The target was the SAP domain-containing protein from Ammoniphilus oxalaticus.

Target sequence: MVEVKVKNFPVRYLDNRYLAGDEFVMNKEHVNDSLVEIIGEVETDISKMTVAELKEFAATKGIDLTGVDKKDEILTVIQSHIEPDEQEQ

Starting nanobody (numbered sequentially along the chain): QVQLVESGGGLVQAGGSLRLSCAASGSISNILEEGWYRQAPGKQRELVATIYFPGTTKYADSVKGRFTISRDNAKNTVYLQMNSLKPEDTAVYYCRHLILLGGGQPFYWGQGTQVTVSS

Here is the predicted structure of the unmutated complex.
Amino acid sequence: MVEVKVKNFPVRYLDNRYLAGDEFVMNKEHVNDSLVEIIGEVETDISKMTVAELKEFAATKGIDLTGVDKKDEILTVIQSHIEPDEQEQ
Amino acid sequence: QVQLVESGGGLVQAGGSLRLSCAASGSISNILEEGWYRQAPGKQRELVATIYFPGTTKYADSVKGRFTISRDNAKNTVYLQMNSLKPEDTAVYYCRHLILLGGGQPFYWGQGTQVTVSS
């Protein structure tokens, strides 16, 4: 995973829209040098966390992981763009 | 909309102390990384300190032992305690957050707060 900066044109990545000058994290394999510039390595990469670390992270954020034990499943729940506490029924 | 607001800057004599605060707007709870950067006139912006989940810290060599980054989870606020300040610490200090938003991980910058250390 790398830190990138948007060059001249807006970029859409994983359901987020980034404007020129915006900085975000993306997979190195997805980098298009015409659209973004690599500006660094990522110090925090949620995909590299252990299951124990992910469970601790979720607990500090109030994210419910009941019945979810596999790393990929935990990551999917955490990477939701809407937290349970911020969503009304 | 994520907005970061720095506070606590100002004018201080060499050897003095300041505490910078960076508050994130609203109910943002998905912060992965928080950091302080600084930029002096005519220089490139440089890393000062970062704090990563679960509480790992990293400091620039020039500030080790003098500056401390910390976090208040209840207030969603990150602090930079600056002790033994030197004139060379004079700069605009910026906070930066890496957050988890949908499937993306955008970085957000604050507007900056001036720190001036007089000799």
């Amino acid at each position: 995973m790398v830190e990138v900066k948007v060059k001249n044109f807006p970029v859409r990545y994983l359901d987020n829209r980034y404007l020129a000058g915006d900085e975000f994290v993306m997979n190195k394999e997805h980098v298009n040098d015409s659209l973004v510039e690599i500006i660094g390595e990522v110090e925090t990469d949620i995909s590299k966390m252990t299951v124990a670390e992910l469970k601790e992270f979720a607990a500090t954020k109030g994210i419910d992981l009941t019945g979810v034990d596999k790393k990929d499943e935990i990551l999917t729940v955490i990477q939701s763009h809407i937290e349970p506490d911020e969503q009304e029924q | 909309q994520v907005q970061l607001v720095e506070s606590g800057g100002g004018l201080v004599q060499a050897g003095g102390s300041l505490r910078l605060s960076c508050a994130a707007s609203g109910s943002i709870s998905n912060i992965l990384e928080e950091g302080w950067y600084r930029q002096a006139p005519g220089k490139q912006r440089e890393l000062v300190a970062t704090i990563y989940f679960p509480g790992t810290t990293k400091y620039a060599d020039s500030v080790k032992g003098r500056f401390t980054i910390s976090r208040d989870n209840a207030k969603n606020t990150v602090y930079l305690q600056m002790n033994s300040l030197k004139p060379e610490d004079t700069a605009v200090y910026y906070c930066r957050h890496l957050i988890l938003l949908g499937g993306g991980q955008p970085f957000y910058w604050g507007q900056g707060t001036q720190v001036t250390v007089s000799s």

Structures and binding outcomes were all computed predictions, with nothing measured by experiment.

Trial 1, L101M/G102S, scored below the starting design. Binder L101, in CDR3, had made a backbone hydrogen bond to target N16, and binder G102 had grazed target Q79. The variant could not be placed reliably on the target, so its contacts offered no explanation.

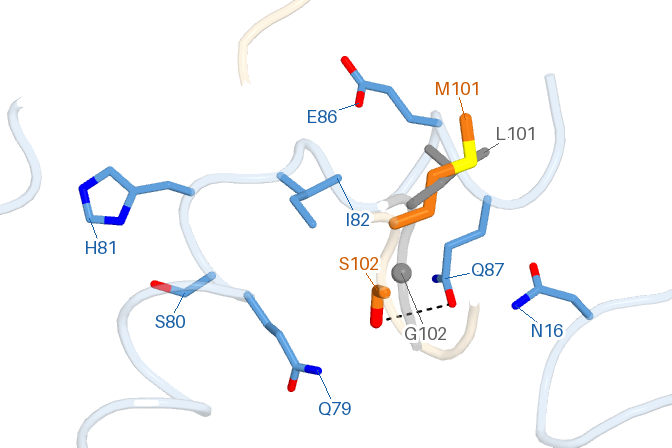
L101M/G102S near target N16, Q79 and I82, with old side chains gray, new ones orange and target residues blue. These views use one predicted model apiece and draw its polar contacts as dashes; the description keeps to bonds found in a majority of the models.

Trial 2, R96L, was expected to reduce affinity relative to the start. Binder R96, at the base of CDR3, had formed a salt bridge with target E3. Leucine has no charge to pair with glutamate, and losing that pairing probably explained why no dependable binding pose emerged.

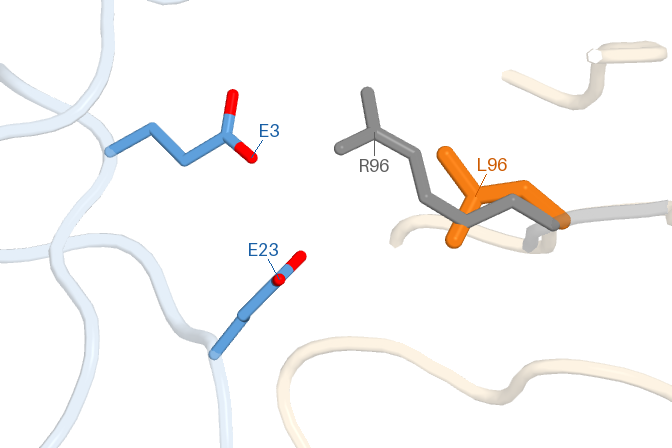
R96L laid onto the earlier design's pose, beside target E3 and E23.

Trial 3, L32D/F53Y/G102N/P106H, was disfavored by the calculation. Binder L32, in CDR1, had packed against target T44 and F57, and binder F53, in CDR2, against target M49, E53, E56 and F57. The two CDR3 positions had made only glancing contact. The variant's placement was uncertain; a charged aspartate facing an aromatic ring was a plausible cause, but was not tested alone.

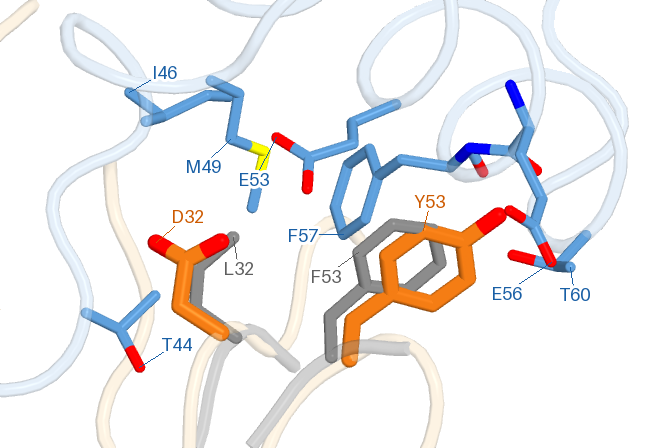
L32D/F53Y laid onto the earlier design's pose, near target T44, M49, E56 and F57.

Trial 4, F107L, scored about level with the start, which remained the running best. In CDR3, leucine kept phenylalanine's packing against target E3, E23 and F24 and its main-chain hydrogen bond with E23, but no longer reached target V25. Other contacts came and went, and an aromatic ring appeared dispensable here.

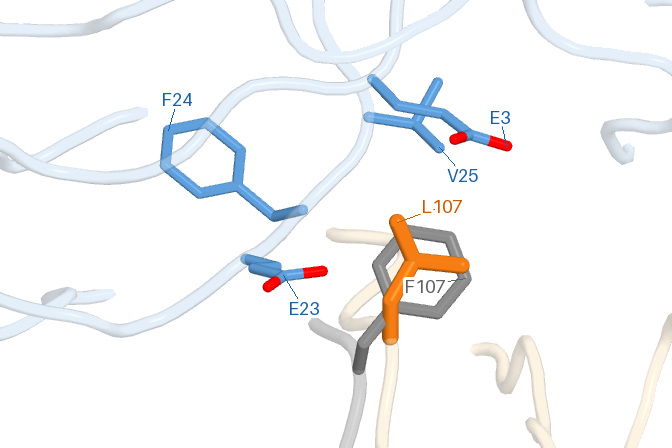
F107L beside target E3, E23, F24 and V25.

Trial 5, S29Q/P54Y/R96K/G102L, scored below the start. Binder S29 had rested against target K61 and hydrogen-bonded to target E83, while binder P54 and G102 had only brushed the surface. Lysine preserved the charge with which binder R96 had engaged target E3, yet the model found no convincing complex. No single edit could be blamed.

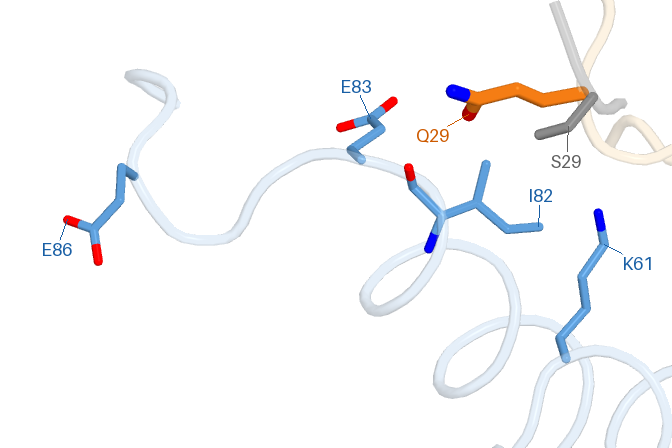
S29Q near target K61, I82, E83 and E86.

Trial 6, Y52W, was expected to enhance affinity and became the running best. The CDR2 tyrosine had lain against target E43, whereas tryptophan covered target T44, D45 and M49. Its larger ring probably fitted this loop better by reaching the nonpolar methionine. Elsewhere, binder N30 and L100 gained packing with target I82, and binder R71 no longer sat near the like-charged target K61, although binder I31 lost its backbone hydrogen bond to that lysine.

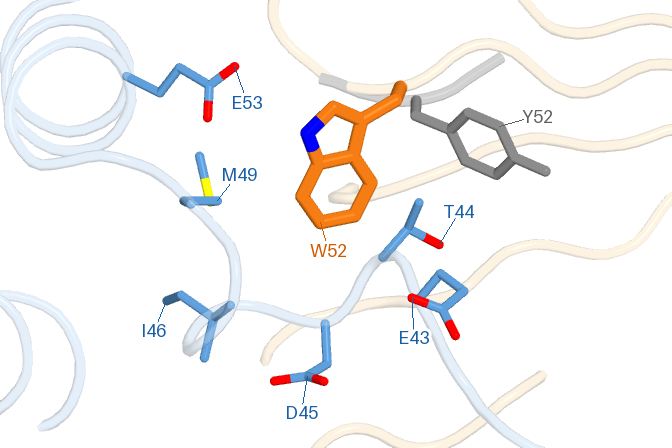
Y52W near target E43, T44, D45 and M49.

Trial 7 added I31P/L98R/G104S/F107L to the Y52W design and was favored by the calculation, so all four edits were carried forward. Binder L98 had scarcely reached the target, but arginine packed against target V25 and hydrogen-bonded to both the backbone and side chain of target T44. Binder S104 turned glycine's faint contacts into packing with target N16 and a hydrogen bond to target Y18. Binder P31 remained peripheral, and L107 again gave up target V25. The new polar contacts in CDR3 seemed the likeliest benefit, though this trial did not separate them.

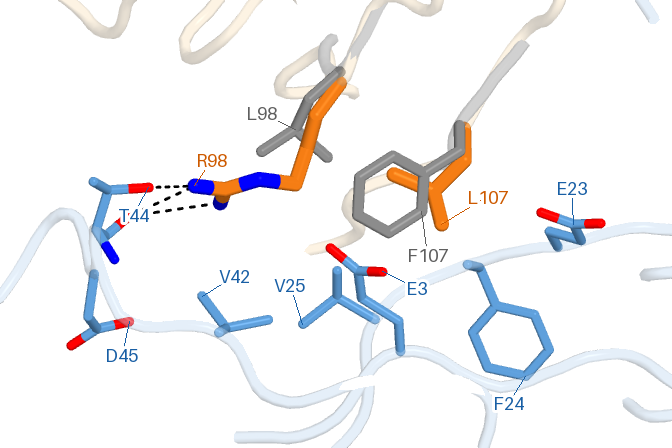
L98R/F107L near target E3, E23, V25, T44 and D45.

Trial 8, N30F/G102S, scored below the new running best. Binder N30, in CDR1, had hydrogen-bonded to the backbone and side chain of target T60; phenylalanine instead nestled among target F57, K61, I63 and I82. Binder S102 made only light contact, and neighboring G103 lost its main-chain hydrogen bond with target Q79. The extra nonpolar packing apparently did not repay the lost bonds.

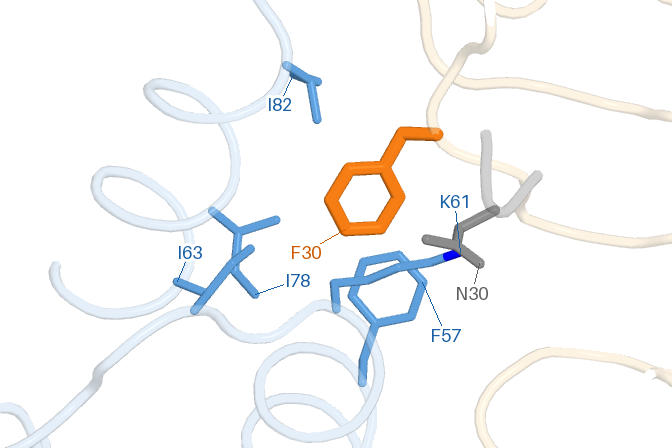
N30F near target F57, K61, I63 and I82, with the old binder laid onto the new pose.

Trial 9, the reversion R98L, was expected to reduce affinity sharply. Leucine only skimmed target V25, T44 and D45, and its side chain could not replace arginine's hydrogen bonds to T44. Binder N30 also lost its hold on target T60. This single edit showed that R98 mattered in the running best, probably because a long hydrogen-bond donor suited this polar, acidic loop.

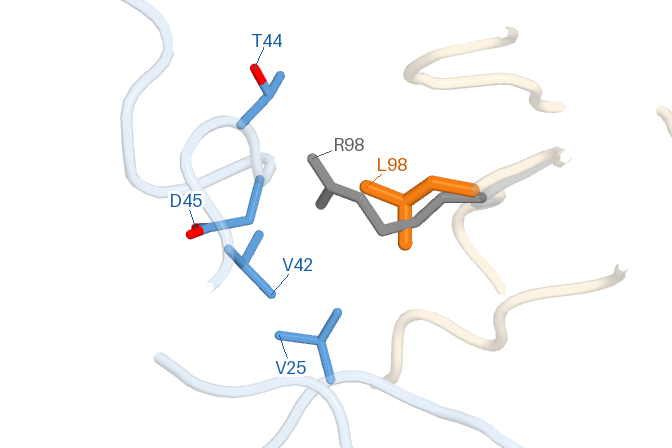
R98L beside target V25, V42, T44 and D45.

Trial 10, K58R/L101I/S104T/L107Y, left predicted affinity about unchanged and was not kept. Binder R58 preserved the salt bridge with target E43, and binder I101 kept target E86 but let go of N16. Binder T104 added packing with target L14 and a hydrogen bond to N16, while binder Y107 reached target V25 and hydrogen-bonded to E3. These conservative additions brought no net gain, perhaps offset by the loss of the backbone bond between binder S29 and target K61.

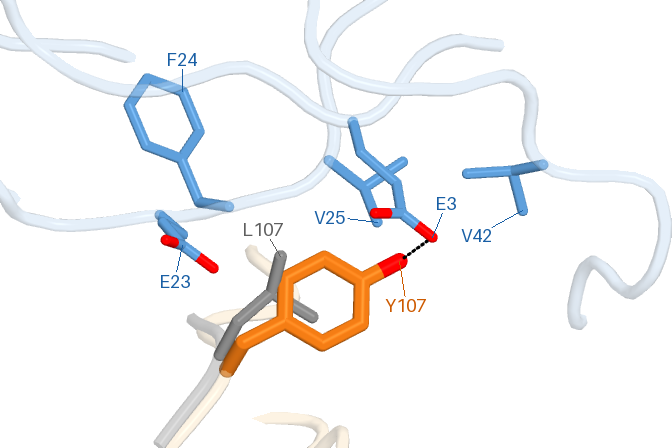
L107Y beside target E3, E23, F24 and V25.

Trial 11, L32F, scored far below the running best. Binder L32 had packed against target F57, and with phenylalanine no trustworthy pose was found. Both side chains are hydrophobic, which suggested that the site lacked room for a bulkier, rigid ring.

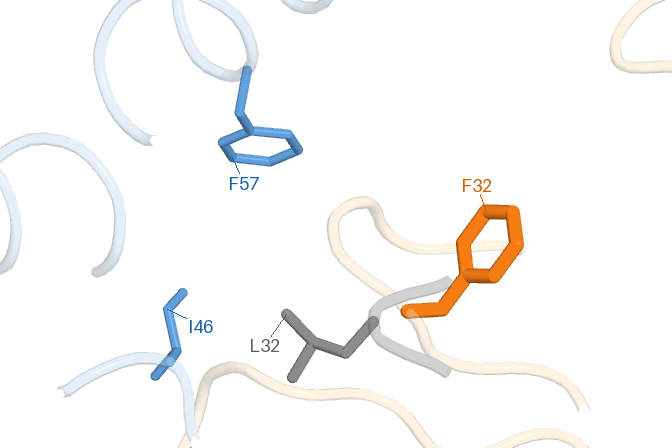
L32F beside target I46 and F57.

Trial 12, R96P/L100W, was strongly disfavored by the calculation. Binder R96 had paired with target E3, and binder L100 had sat against target F57 and I78. The variant had no well-defined placement. Proline removed the charge and may have distorted the base of CDR3, while tryptophan may have crowded the target's helices.

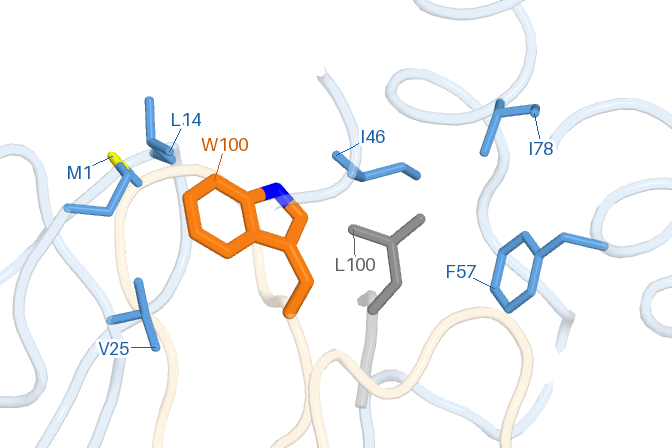
L100W laid onto the earlier design's pose, near target I46, F57 and I78.

Trial 13, W52D/P54D/L101Q/S104P, was expected to reduce affinity greatly. Binder W52 had covered target T44 and M49, and binder P54 had met target E53. In CDR3, L101 had contacted target N16 and E86, and S104 had hydrogen-bonded to target Y18. No reliable complex was predicted. Aspartates facing an acidic surface could have been repelled, and proline lacks serine's hydroxyl, but neither effect was isolated.

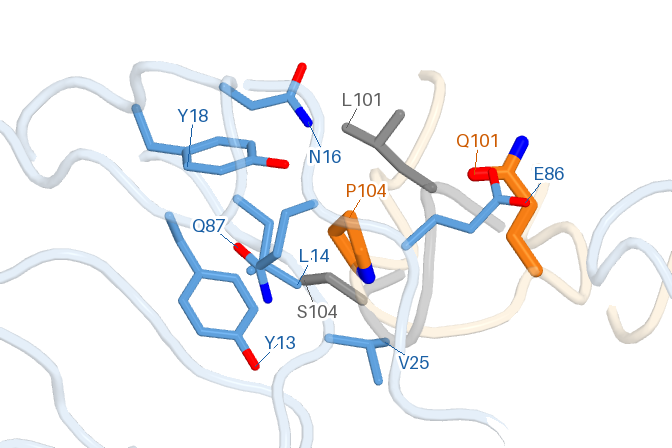
L101Q/S104P near target Y13, N16, Y18 and E86.

Trial 14, L107I, scored below the running best. Isoleucine kept the same packing with target E3, E23 and F24 and the same main-chain bond with E23, so local contacts did not explain the drop. Farther away, binder N30 lost a hydrogen bond to target T60.

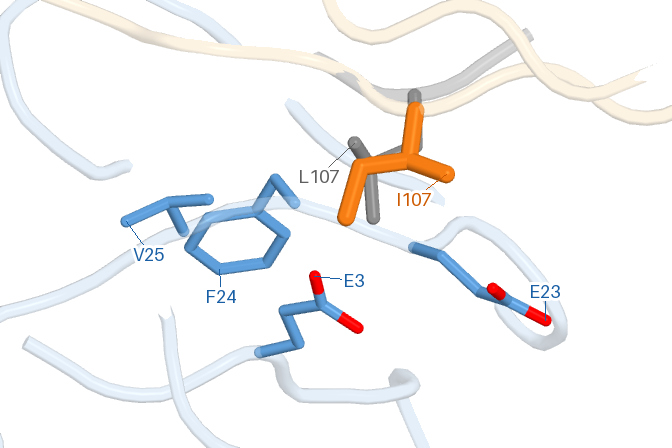
L107I beside target E3, E23, F24 and V25.

Trial 15, N30Q/L101I, was favored by the calculation and became the running best. Binder Q30 traded asparagine's hydrogen bonds with target T60 for packing against both F57 and T60. Binder I101 stayed on target E86 but left N16, and binder S29 and E33 lost hydrogen bonds as well. Glutamine's longer reach may have helped, but the contacts explained the gain poorly and neither edit was tried alone.

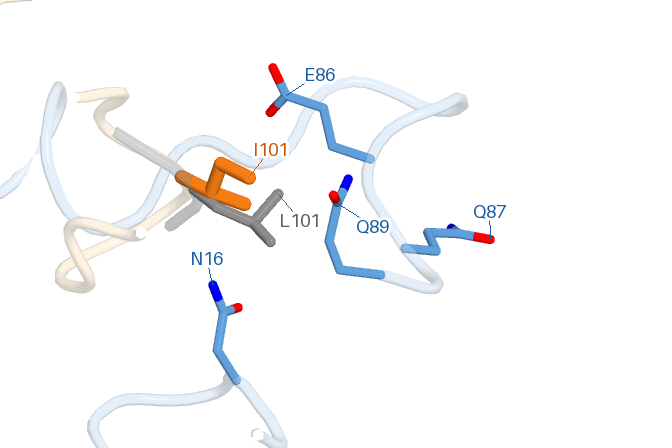
L101I near target N16, E86, Q87 and Q89.

Trial 16, P106N, was expected to reduce affinity. The CDR3 proline had lightly touched target Y18, E23 and F24, whereas asparagine packed against Y18 and hydrogen-bonded to it. However, binder I101 left target E86, binder G102 lost its main-chain bond with target H81, and binder E33 came near the like-charged target E3. Proline may have served mainly to hold the loop's shape.

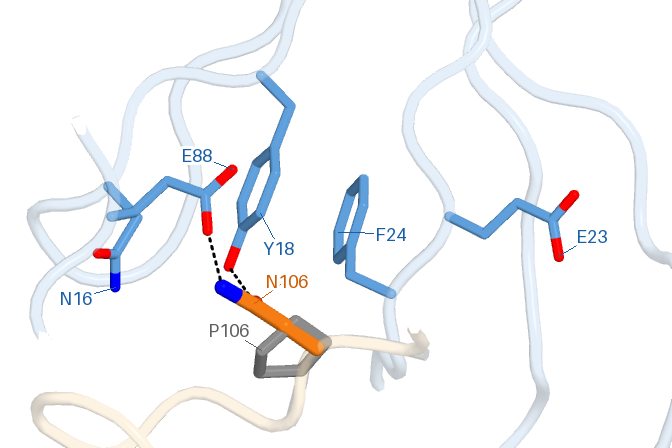
P106N near target N16, Y18, E23 and F24.

Trial 17, I28T, scored above the running best and replaced it. Binder I28, in CDR1, had made no consistent contact, and threonine only grazed target D85. Meanwhile, binder R98 gained packing with target V25 and a salt bridge with target D45, so the benefit may have been indirect.

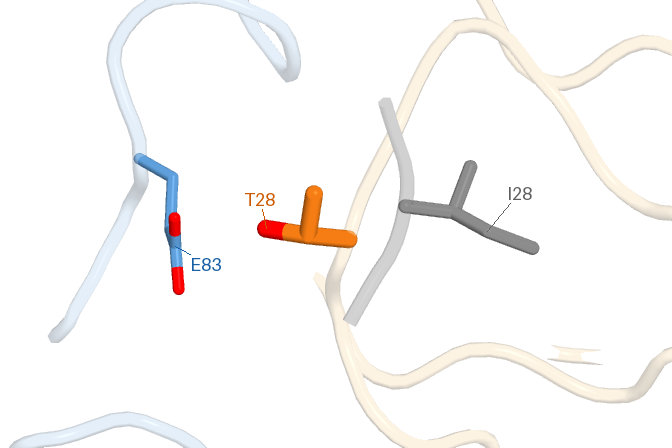
I28T with target E83.

Trial 18, G26Q, was disfavored by the calculation. Binder G26, in CDR1, had brushed target D85, and glutamine found no lasting partner. Binder S29 gained packing with target K61, but target D45 lost both its packing with binder W52 and its salt bridge with binder R98. Replacing the flexible glycine may have shifted how the binder sat.

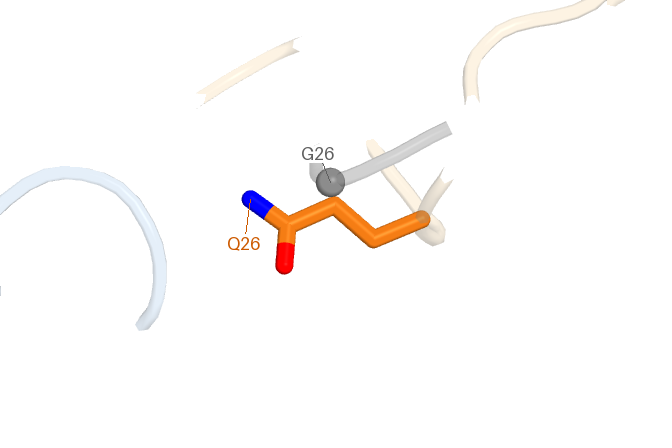
G26Q, with no target residue close enough to be drawn.

The overall best design came from trial 17. It carried I28T/N30Q/I31P/Y52W/L98R/L101I/G104S/F107L, scored far above the start and had a confidently predicted interface.

Final nanobody: QVQLVESGGGLVQAGGSLRLSCAASGSTSQPLEEGWYRQAPGKQRELVATIWFPGTTKYADSVKGRFTISRDNAKNTVYLQMNSLKPEDTAVYYCRHRILIGGSQPLYWGQGTQVTVSS

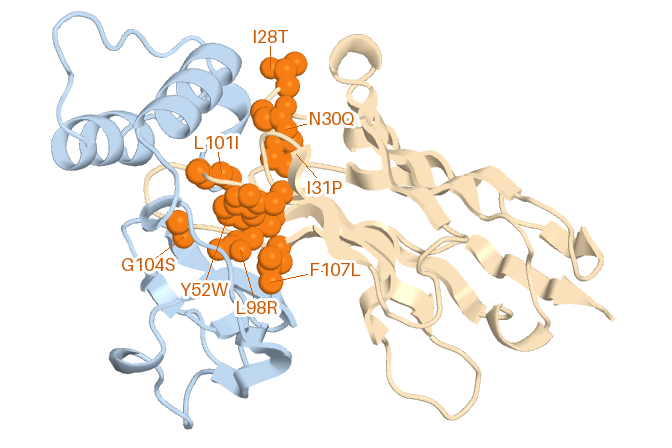
The whole final complex, with the target pale blue, the binder pale orange and side chains that differ from the start as orange spheres.

The predictions favored a binder that met the target's acidic residues with positive side chains: binder K58 at target E43, R96 at target E3, and R98 at target D45 and neighboring T44. Single edits supported both arginines. They also favored well-sized hydrophobic groups, with binder W52 across target T44, D45 and M49, and binder L32, F53 and L100 around target F57, joined there by binder Q30.

In CDR3, the favored design made main-chain hydrogen bonds from binder G102, G103, Q105 and L107 to target H81, Q79, V25 and E23, respectively, and offered a small hydroxyl side chain at binder position 104 to target Y18. Binder position 107 accepted leucine, phenylalanine or, among other edits, tyrosine, but fared worse with isoleucine.

The binder changes to avoid, by these predictions, were leucine in place of R96 or R98, phenylalanine at 32, asparagine at 106 and glutamine at 26. Adding aspartates to the interface and replacing G102 were also disfavored, though only ever tested alongside other edits.